# Nanobody variants against a bacterial nucleotidyltransferase domain-containing protein

Target sequence: MGSLDQATLSADERTVLERFVDTLHLRLGDELDAVWLFGSRARGERVTALSDVDVLVIAKDATWSGSTRIHEALHDVAHEVALSKVAWAFSVHVHDSSWIDQRRAIESFFVAEVDRDHIDLTPA

Starting nanobody: EVQLVESGGGLVQAGGSLRLSCVASGITFSGFYLAWYRQPPGNERDWVATIFKDYTDYADSVKGRFTVSRDNAKNTLYLQMNSLEPEDTATYYCWDKFNHIWGQGTLVTVSS

Structure prediction before any mutation:
């Protein structure tokens, strides 16, 4: 399991991220397949104004409705701890496993980067 | 194909007002999760405002002067900018956070 200690996250970003993962676990249960932090933050790179907190959520329901509920969870947790502005720095990508498998099959840059660099946050 | 097109930028005197529009094409605004960003000349892109469902929020530098709104019937996001200052000079971009799509930008120049 990758460690958030390697990521370049502020204390507030870490708080929101951890609560987001916990809330996804609670609300989605078996419908949640994975939650991965990826991108420059997961690689431990220096934070710039353009570097978002990139999160991939792999869920069985990646429809508009399912994606909406996942985005709502992020904002709910940030609001609960008075860190709503921190949530705006997050870039959440929601896909199902078949979309991911298809992108692996064609060796897309997106999935290759994620598979190489991610920190696995998926609840046990 | 989903595209976002910004408009309404231009030259305005300090203290003036502009309203920017961002029109989505190719889909209905899936896009209840929308944001405005701006990139001042020679600088990095900065967050300006976000609208998600009933939530709106603003960068401290624009709070009280800028208002984000939307018209779902027209698939249009608006940014009303009042009391403009030279520091507001930037290219303004619309961002669909759901689909991860940027518009091409509209330039706002505020002169004193």
């Amino acid at each position: 399991m990758g460690s958030l200690d390697q990521a370049t996250l502020s204390a507030d970003e870490r708080t929101v991220l951890e609560r987001f993962v916990d809330t996804l676990h609670l609300r989605l249960g078996d419908e949640l397949d994975a939650v991965w932090l990826f991108g420059s933050r997961a690689r431990g790179e220096r934070v710039t104004a353009l570097s978002d907190v990139d999160v991939l959520v792999i869920a069985k329901d990646a429809t508009w409705s399912g994606s909406t509920r996942i985005h709502e969870a992020l904002h709910d947790v940030a609001h609960e701890v008075a860190l709503s502005k921190v949530a705006w720095a997050f870039s959440v990508h929601v896909h199902d496993s078949s979309w991911i498998d298809q992108r692996r099959a064609i060796e897309s840059f997106f999935v290759a980067e994620v598979d190489r660099d991610h920190i696995d946050l998926t609840p046990a | 194909e989903v595209q976002l097109v910004e408009s309404g930028g231009g030259l305005v005197q300090a203290g003036g007002s502009l309203r920017l529009s961002c029109v989505a094409s190719g889909i209905t605004f899936s896009g209840f999760y929308l944001a405005w960003y701006r990139q001042p000349p020679g600088n990095e892109r900065d967050w300006v405002a976000t609208i998600f469902k009933d939530y709106t929020d603003y960068a401290d530098s624009v709070k009280g002067r800028f208002t984000v709104s939307r018209d779902n019937a027209k698939n249009t996001l608006y940014l009303q900018m009042n009391s403009l200052e030279p520091e507001d000079t930037a290219t303004y971009y619309c961002w669909d956070k759901f689909n991860h799509i940027w518009g091409q930008g509209t330039l706002v120049t505020v002169s004193s």

All structures and outcomes described here were computed rather than measured.

## Around target Trp64 and Trp88

Carrying Phe32Trp/Thr50Ala, the binder was predicted to bind better than the starting design. In CDR1, Phe32 had made no steady contact, whereas Trp32 grazed target Trp64. In CDR2, Ala50 lay against target Trp88, as threonine had. Binder Tyr55 also reached that ring, although Asp57 lost its hydrogen bond to it. Alanine may have left the indole more room, but neither mutation was tested alone. Both were carried forward.

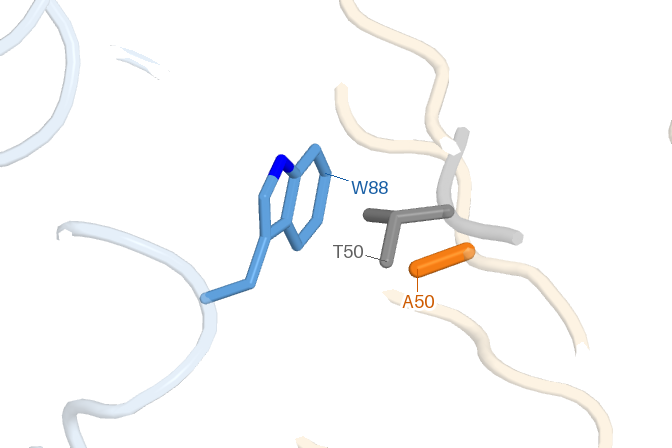
Thr50Ala beside target Trp88, with the old side chain gray, the new one orange and the target blue. Here and below, any dashes link polar atoms that lie close in one sampled model; the description keeps to bonds found in a majority of the models.

With Phe29Trp/Ile51Lys, the binder was predicted to hold the target more firmly, and this variant became the running best. Unlike phenylalanine, Trp29 in CDR1 brushed target Trp64, while position 51 in CDR2 stayed at the fringe of target Trp88. Binder Asp57 exchanged its salt bridge with target Lys85 for hydrogen bonds to target Ser84 and Trp88, and binder Lys97 settled against Trp88 as Tyr55 left it. The benefit may therefore have been indirect.

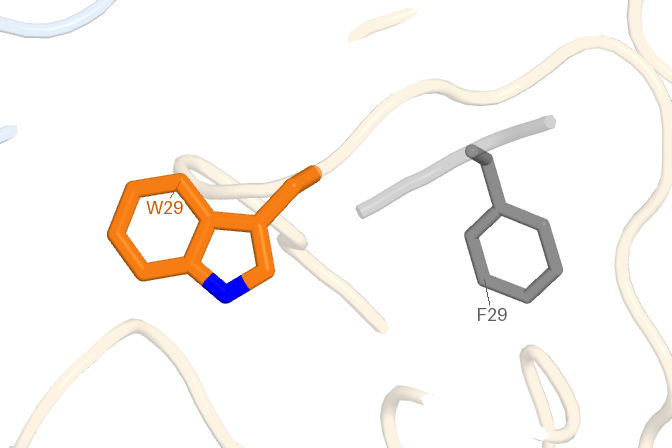
Phe29Trp, with the old binder laid onto the new pose and no target residue close enough to draw.

In terms of predicted binding, Ala50Thr/Phe98Gln was a large step backward. In the running best, Phe98 of CDR3 rested against target Trp64, Ser67 and His71, and binder Ala50 against target Trp88. The variant could not be placed reliably, so its contacts were unknown. Since the starting design had accommodated Thr50, loss of the aromatic ring was the likelier cause.

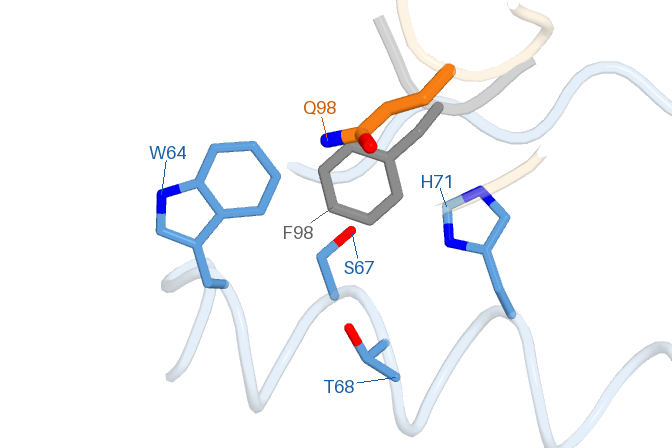
Phe98Gln with target Trp64, Ser67, Thr68 and His71.

Tyr58Gln/Phe98Asn rendered the modelled binder far less sticky toward the target. Asn98 still met target Trp64 but no longer covered Ser67 or His71, suggesting that a small amide was a poor substitute for a ring on this helix. In CDR2, the backbone hydrogen bond from position 58 to target Lys85 faded to a glancing contact, so either mutation could have contributed.

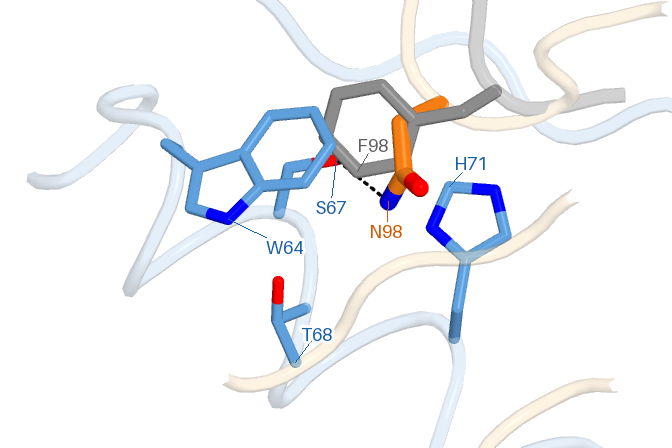
Phe98Asn with target Trp64, Ser67, Thr68 and His71.

## The helical face around target His75

Carrying Phe52Val/Lys97Tyr, the binder was expected to bind far worse than the running best. Phe52 in CDR2 had spanned target His71, Glu72, His75 and Trp88; the shorter valine reached only His75 and Trp88, and neighbouring Lys53 lost its salt bridge to target Glu72. In CDR3, Tyr97 kept lysine's hydrogen bond to the target backbone at Trp88 but not at Phe90. Reduced packing and lost polar contacts probably both mattered.

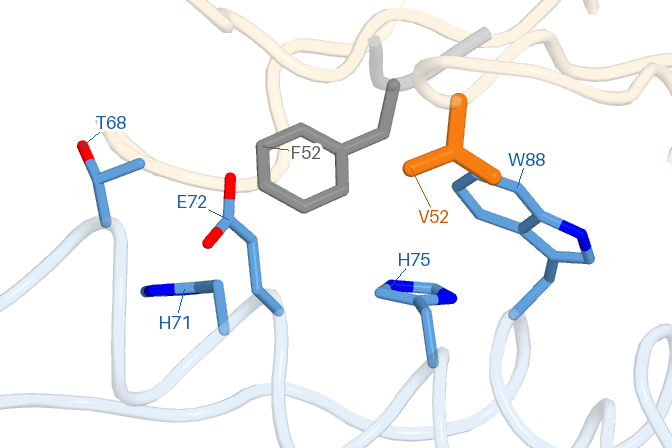
Phe52Val with target Thr68, His71, Glu72, His75 and Trp88.

With Lys51Arg/Tyr55Arg, the modelled binder held the target about as firmly, and the running best was retained. Position 51 remained marginal to target Trp88. Tyr55 in CDR2 had lain against target His75 and His79 and hydrogen-bonded to Asp76; arginine kept the His75 contact and formed a salt bridge with Asp76. That charge pair may have offset the lost packing.

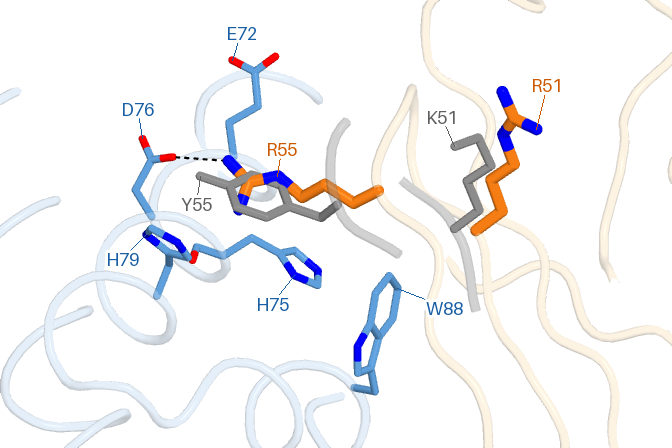
Lys51Arg/Tyr55Arg with target Glu72, His75, Asp76, His79 and Trp88.

For computed binding, Phe52Trp/Tyr55Phe was a major setback. No dependable pose emerged to explain it. Tryptophan might have crowded the space that Phe52 filled between the target helix and Trp88, while Phe55 lacked the hydroxyl needed to hydrogen-bond to target Asp76.

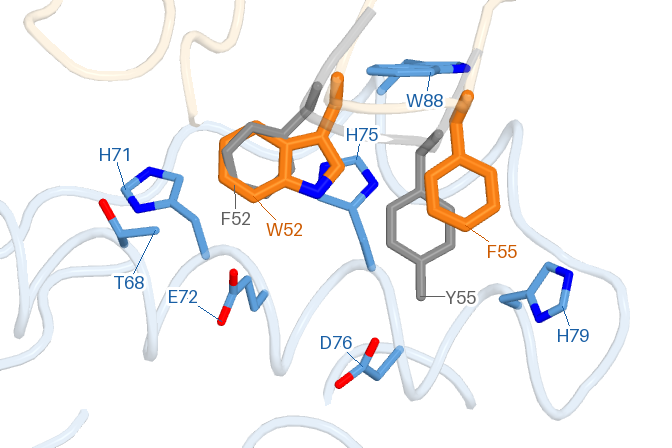
Phe52Trp/Tyr55Phe with target His71, Glu72, His75, Asp76, His79 and Trp88.

Tyr33Trp/Tyr55Arg made the binder much less sticky in the prediction. Tyr33 in CDR1 had contacted target His71, His75 and Trp88, with a hydrogen bond to His75. Tryptophan lay instead against target Thr68, His71 and Glu72, and binder Phe52 lost contact with His71 and Trp88. Arg55 again paired with target Asp76. Because it had been tolerated earlier, the bulkier residue at 33 was the stronger suspect.

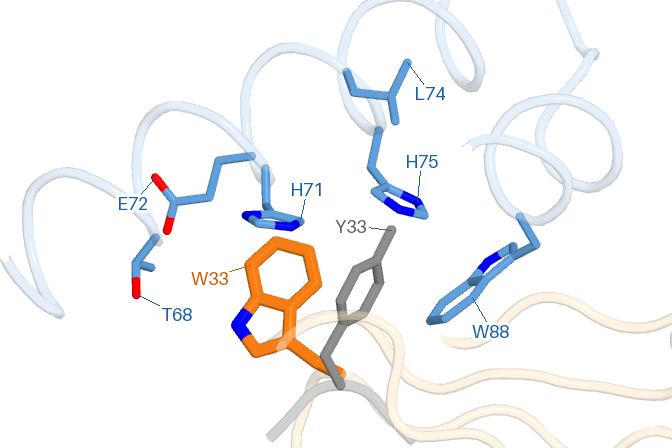
Tyr33Trp with target Thr68, His71, Glu72, His75 and Trp88.

Carrying Phe52Leu/Tyr55Val, the binder was predicted to bind far worse, and its position on the target was uncertain. Both rings that had lain against target His75 were replaced by aliphatic groups. Hydrophobicity alone was apparently insufficient for this pair of positions.

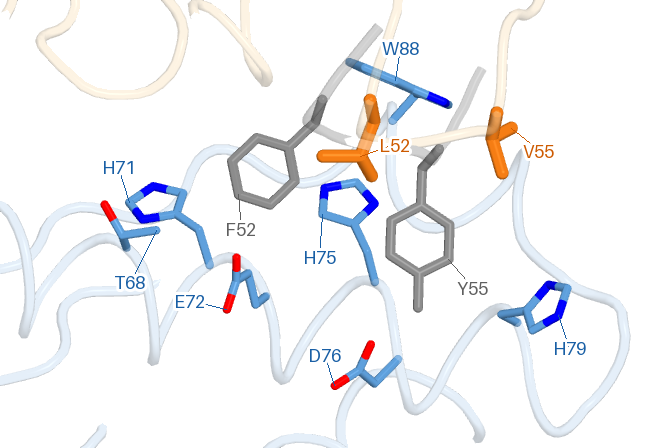
Phe52Leu/Tyr55Val with target His71, Glu72, His75, Asp76, His79 and Trp88.

With Phe52Tyr/Tyr55Phe, the binder was expected to hold the target far less firmly. The mutations merely moved a hydroxyl from one ring to another, yet no trustworthy complex was obtained. Burying a polar group at 52, removing the hydrogen bond from 55 to target Asp76, or both could have been responsible.

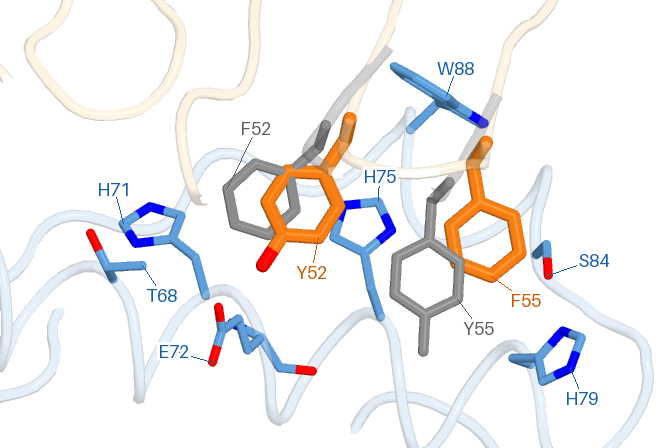
Phe52Tyr/Tyr55Phe with target His71, Glu72, His75, His79 and Trp88.

In terms of modelled binding, Ser30Asp/Tyr33Trp was a large loss. In CDR1, Asp30 gave up serine's faint contact with target Trp64. Trp33 again reached target Thr68 and Glu72 at the expense of Trp88 packing and the His75 hydrogen bond, and binder Phe52 again left target His71. The recurrence suggested that an indole at 33 disturbed the packing of Phe52.

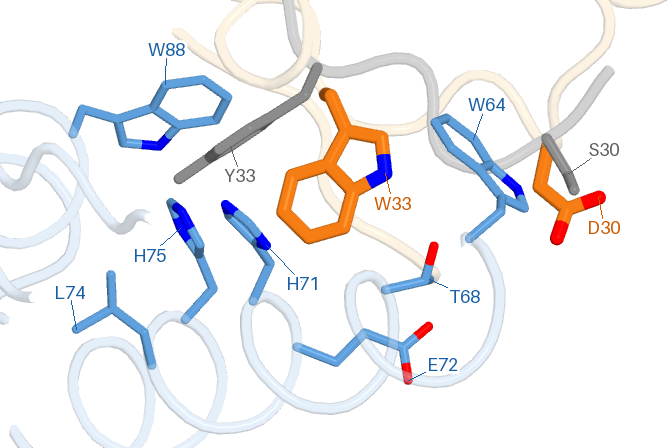
Ser30Asp/Tyr33Trp with target Trp64, Thr68, His71, Glu72, His75 and Trp88.

## Target Trp88 and the adjoining strand

Ala50Met/Ala59Thr left the binder with far lower predicted stickiness. Met50 still touched target Trp88, while Thr59 in CDR2 lost alanine's light contact with target Lys85. In the binder framework, Trp47 parted from target Trp88 and Arg45 from target Leu50. The longer methionine may have propped the surfaces apart, although its effect was not isolated.

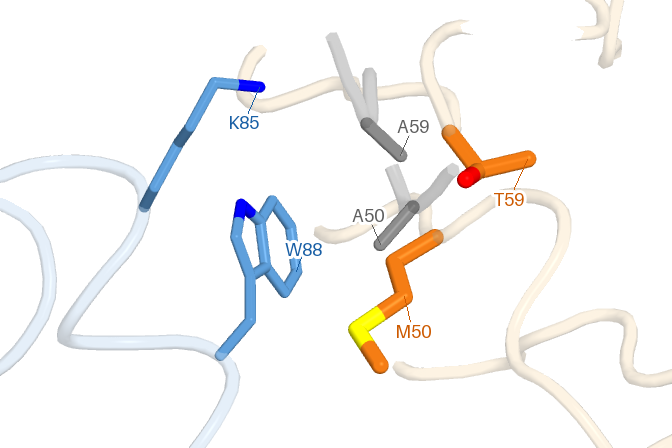
Ala50Met/Ala59Thr with target Lys85 and Trp88.

Carrying Lys51Tyr/His100Trp, the binder was computed to bind far worse than the running best. His100 in CDR3 had packed against and hydrogen-bonded to target Ser91 and His93, and had also bonded to the backbone of Val92. Tryptophan retained only packing on Ser91. Tyr51 lost just a marginal contact with target Trp88, so the likelier cause was removal of a compact imidazole suited to this polar strand.

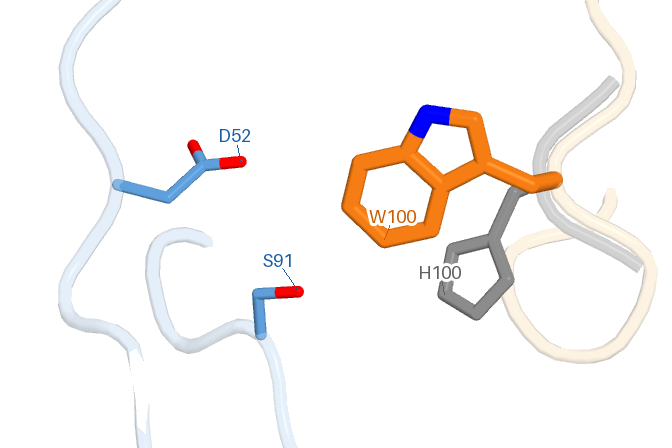
His100Trp with target Asp52 and Ser91, the old binder laid onto the new pose.

## The surface around target His71

With Ser30Thr/Tyr33Ile, the binder was predicted to hold the target less firmly. Thr30 made fuller contact with target Trp64 than serine had. Ile33 preserved packing on target His71 and Trp88 but lost His75, including the hydrogen bond, while binder His100 lost its bond to the backbone of target Val92. These losses may have outweighed the added packing.

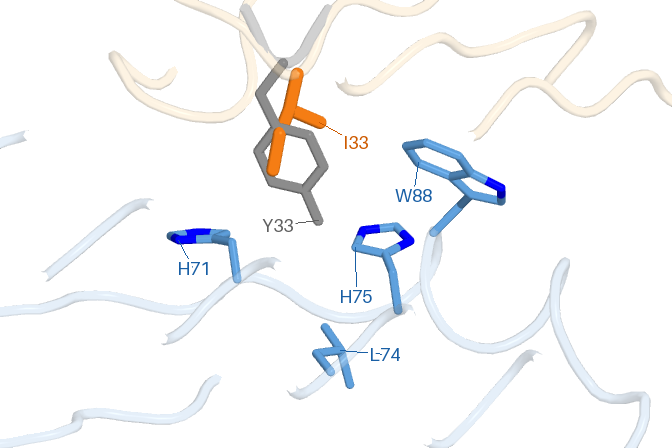
Tyr33Ile with target His71, Leu74, His75 and Trp88.

For predicted binding, Phe52Arg/Phe98Ala was a long step backward. The mutations replaced the phenyl rings against target His71 with a flexible charged chain and a methyl group. Loss of aromatic packing was a plausible cause, but the complex was too uncertain for new contacts to be assigned.

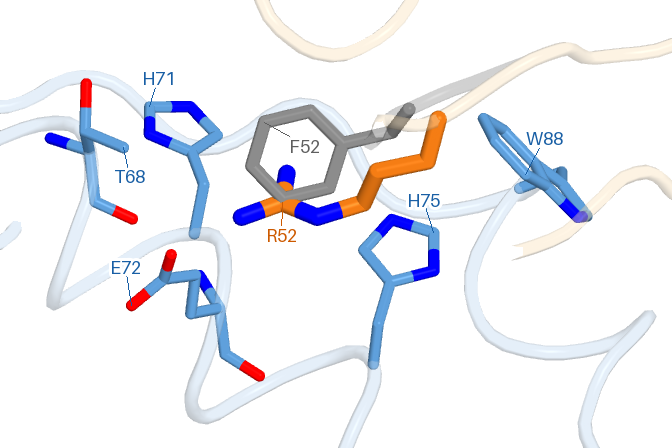
Phe52Arg laid onto the earlier design's pose, with target Thr68, His71, Glu72, His75 and Trp88.

Tyr33Pro/Ala50Thr rendered the modelled binder far less sticky, and its pose shifted. Pro33 touched target His75 and Trp88 but not His71. Thr50 gained hydrogen bonds to target Ser84 and Trp88, yet binder Trp47 and Phe52 both came away from Trp88, and binder Arg45 from target Leu50. The new bonds apparently did not repay the lost packing.

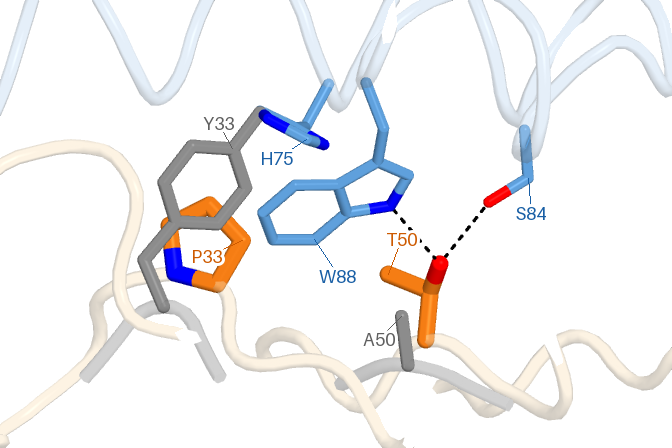
Tyr33Pro/Ala50Thr with target His75, Ser84 and Trp88, the old binder laid onto the new pose.

Carrying Trp29Leu/Tyr33Pro, the binder was expected to bind worse than the running best. Leu29 lost the slight contact with target Trp64, and Pro33 reached only target Trp88, probably being too short to cover tyrosine's footprint. The decline was smaller than when proline accompanied Ala50Thr, consistent with a preference for alanine at 50.

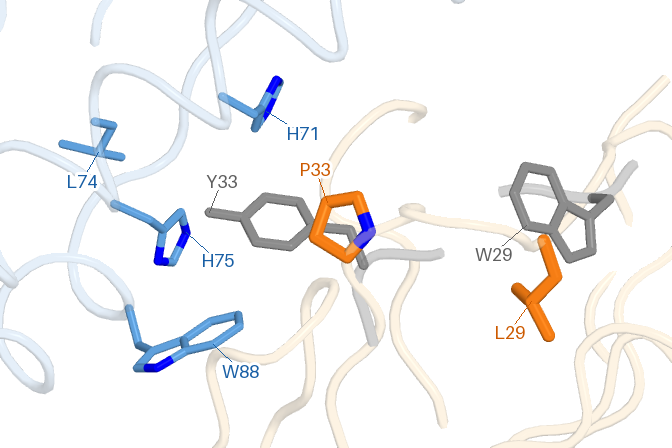
Trp29Leu/Tyr33Pro with target His71, Leu74, His75 and Trp88.

With Tyr33Ile/Trp95His, the binder was predicted to hold the target more firmly, and both mutations were kept. Ile33 again contacted target His71 and Trp88 without tyrosine's hydrogen bond to His75, and neither residue at CDR3 position 95 steadily touched the target. Binder Phe52 gained packing on target Thr68, and binder Asp57 on target Ser84. Since Ile33 had fared worse alongside Ser30Thr, the accompanying mutation mattered. His95 may have adjusted the loops from within, but the contacts did not establish this.

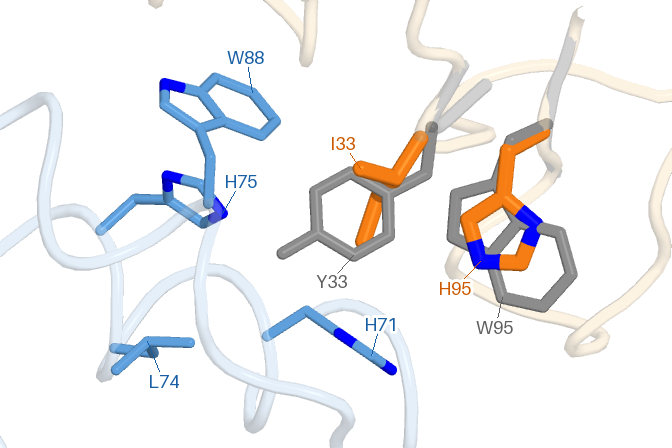
Tyr33Ile/Trp95His with target His71, Leu74, His75 and Trp88.

## The interface as a whole

The best design overall carried Phe29Trp/Phe32Trp/Tyr33Ile/Thr50Ala/Ile51Lys/Trp95His and was predicted to bind far better than the starting nanobody.

Final sequence: EVQLVESGGGLVQAGGSLRLSCVASGITWSGWILAWYRQPPGNERDWVAAKFKDYTDYADSVKGRFTVSRDNAKNTLYLQMNSLEPEDTATYYCHDKFNHIWGQGTLVTVSS

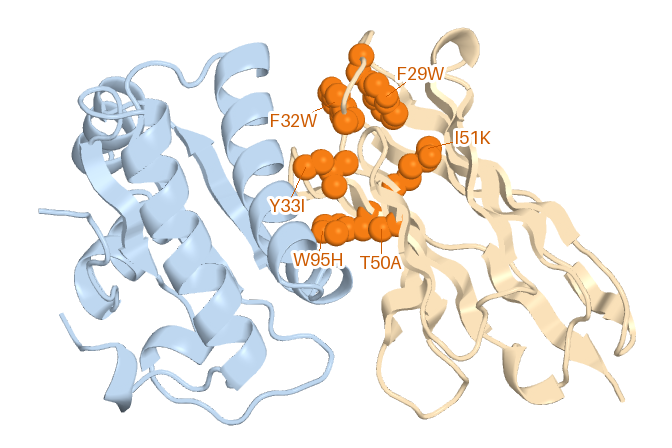
The final complex, with the target pale blue, the binder pale orange and side chains that differ from the start as orange spheres.

Because mutations came in pairs, preferences at single positions remained inferences. Along the target helix from Trp64 to His79, the predictions favored phenylalanine at binder positions 52 and 98, with Lys53 facing target Glu72. Position 55 appeared to need a partner for target Asp76, either tyrosine or arginine. Around target Trp88, the favored arrangement was a small alanine at binder position 50, accompanied by Trp47, Asp57 and Lys97. Position 33 bridged target His71 and Trp88 as tyrosine or, better, as isoleucine together with His95. Binder His100 supplied hydrogen bonds to the target strand.

The predictions disfavored tryptophan or proline at binder position 33, larger residues at 50 and tryptophan at 100. Every variant that replaced Phe52 or Phe98 was predicted to bind far worse, even when position 52 remained aromatic.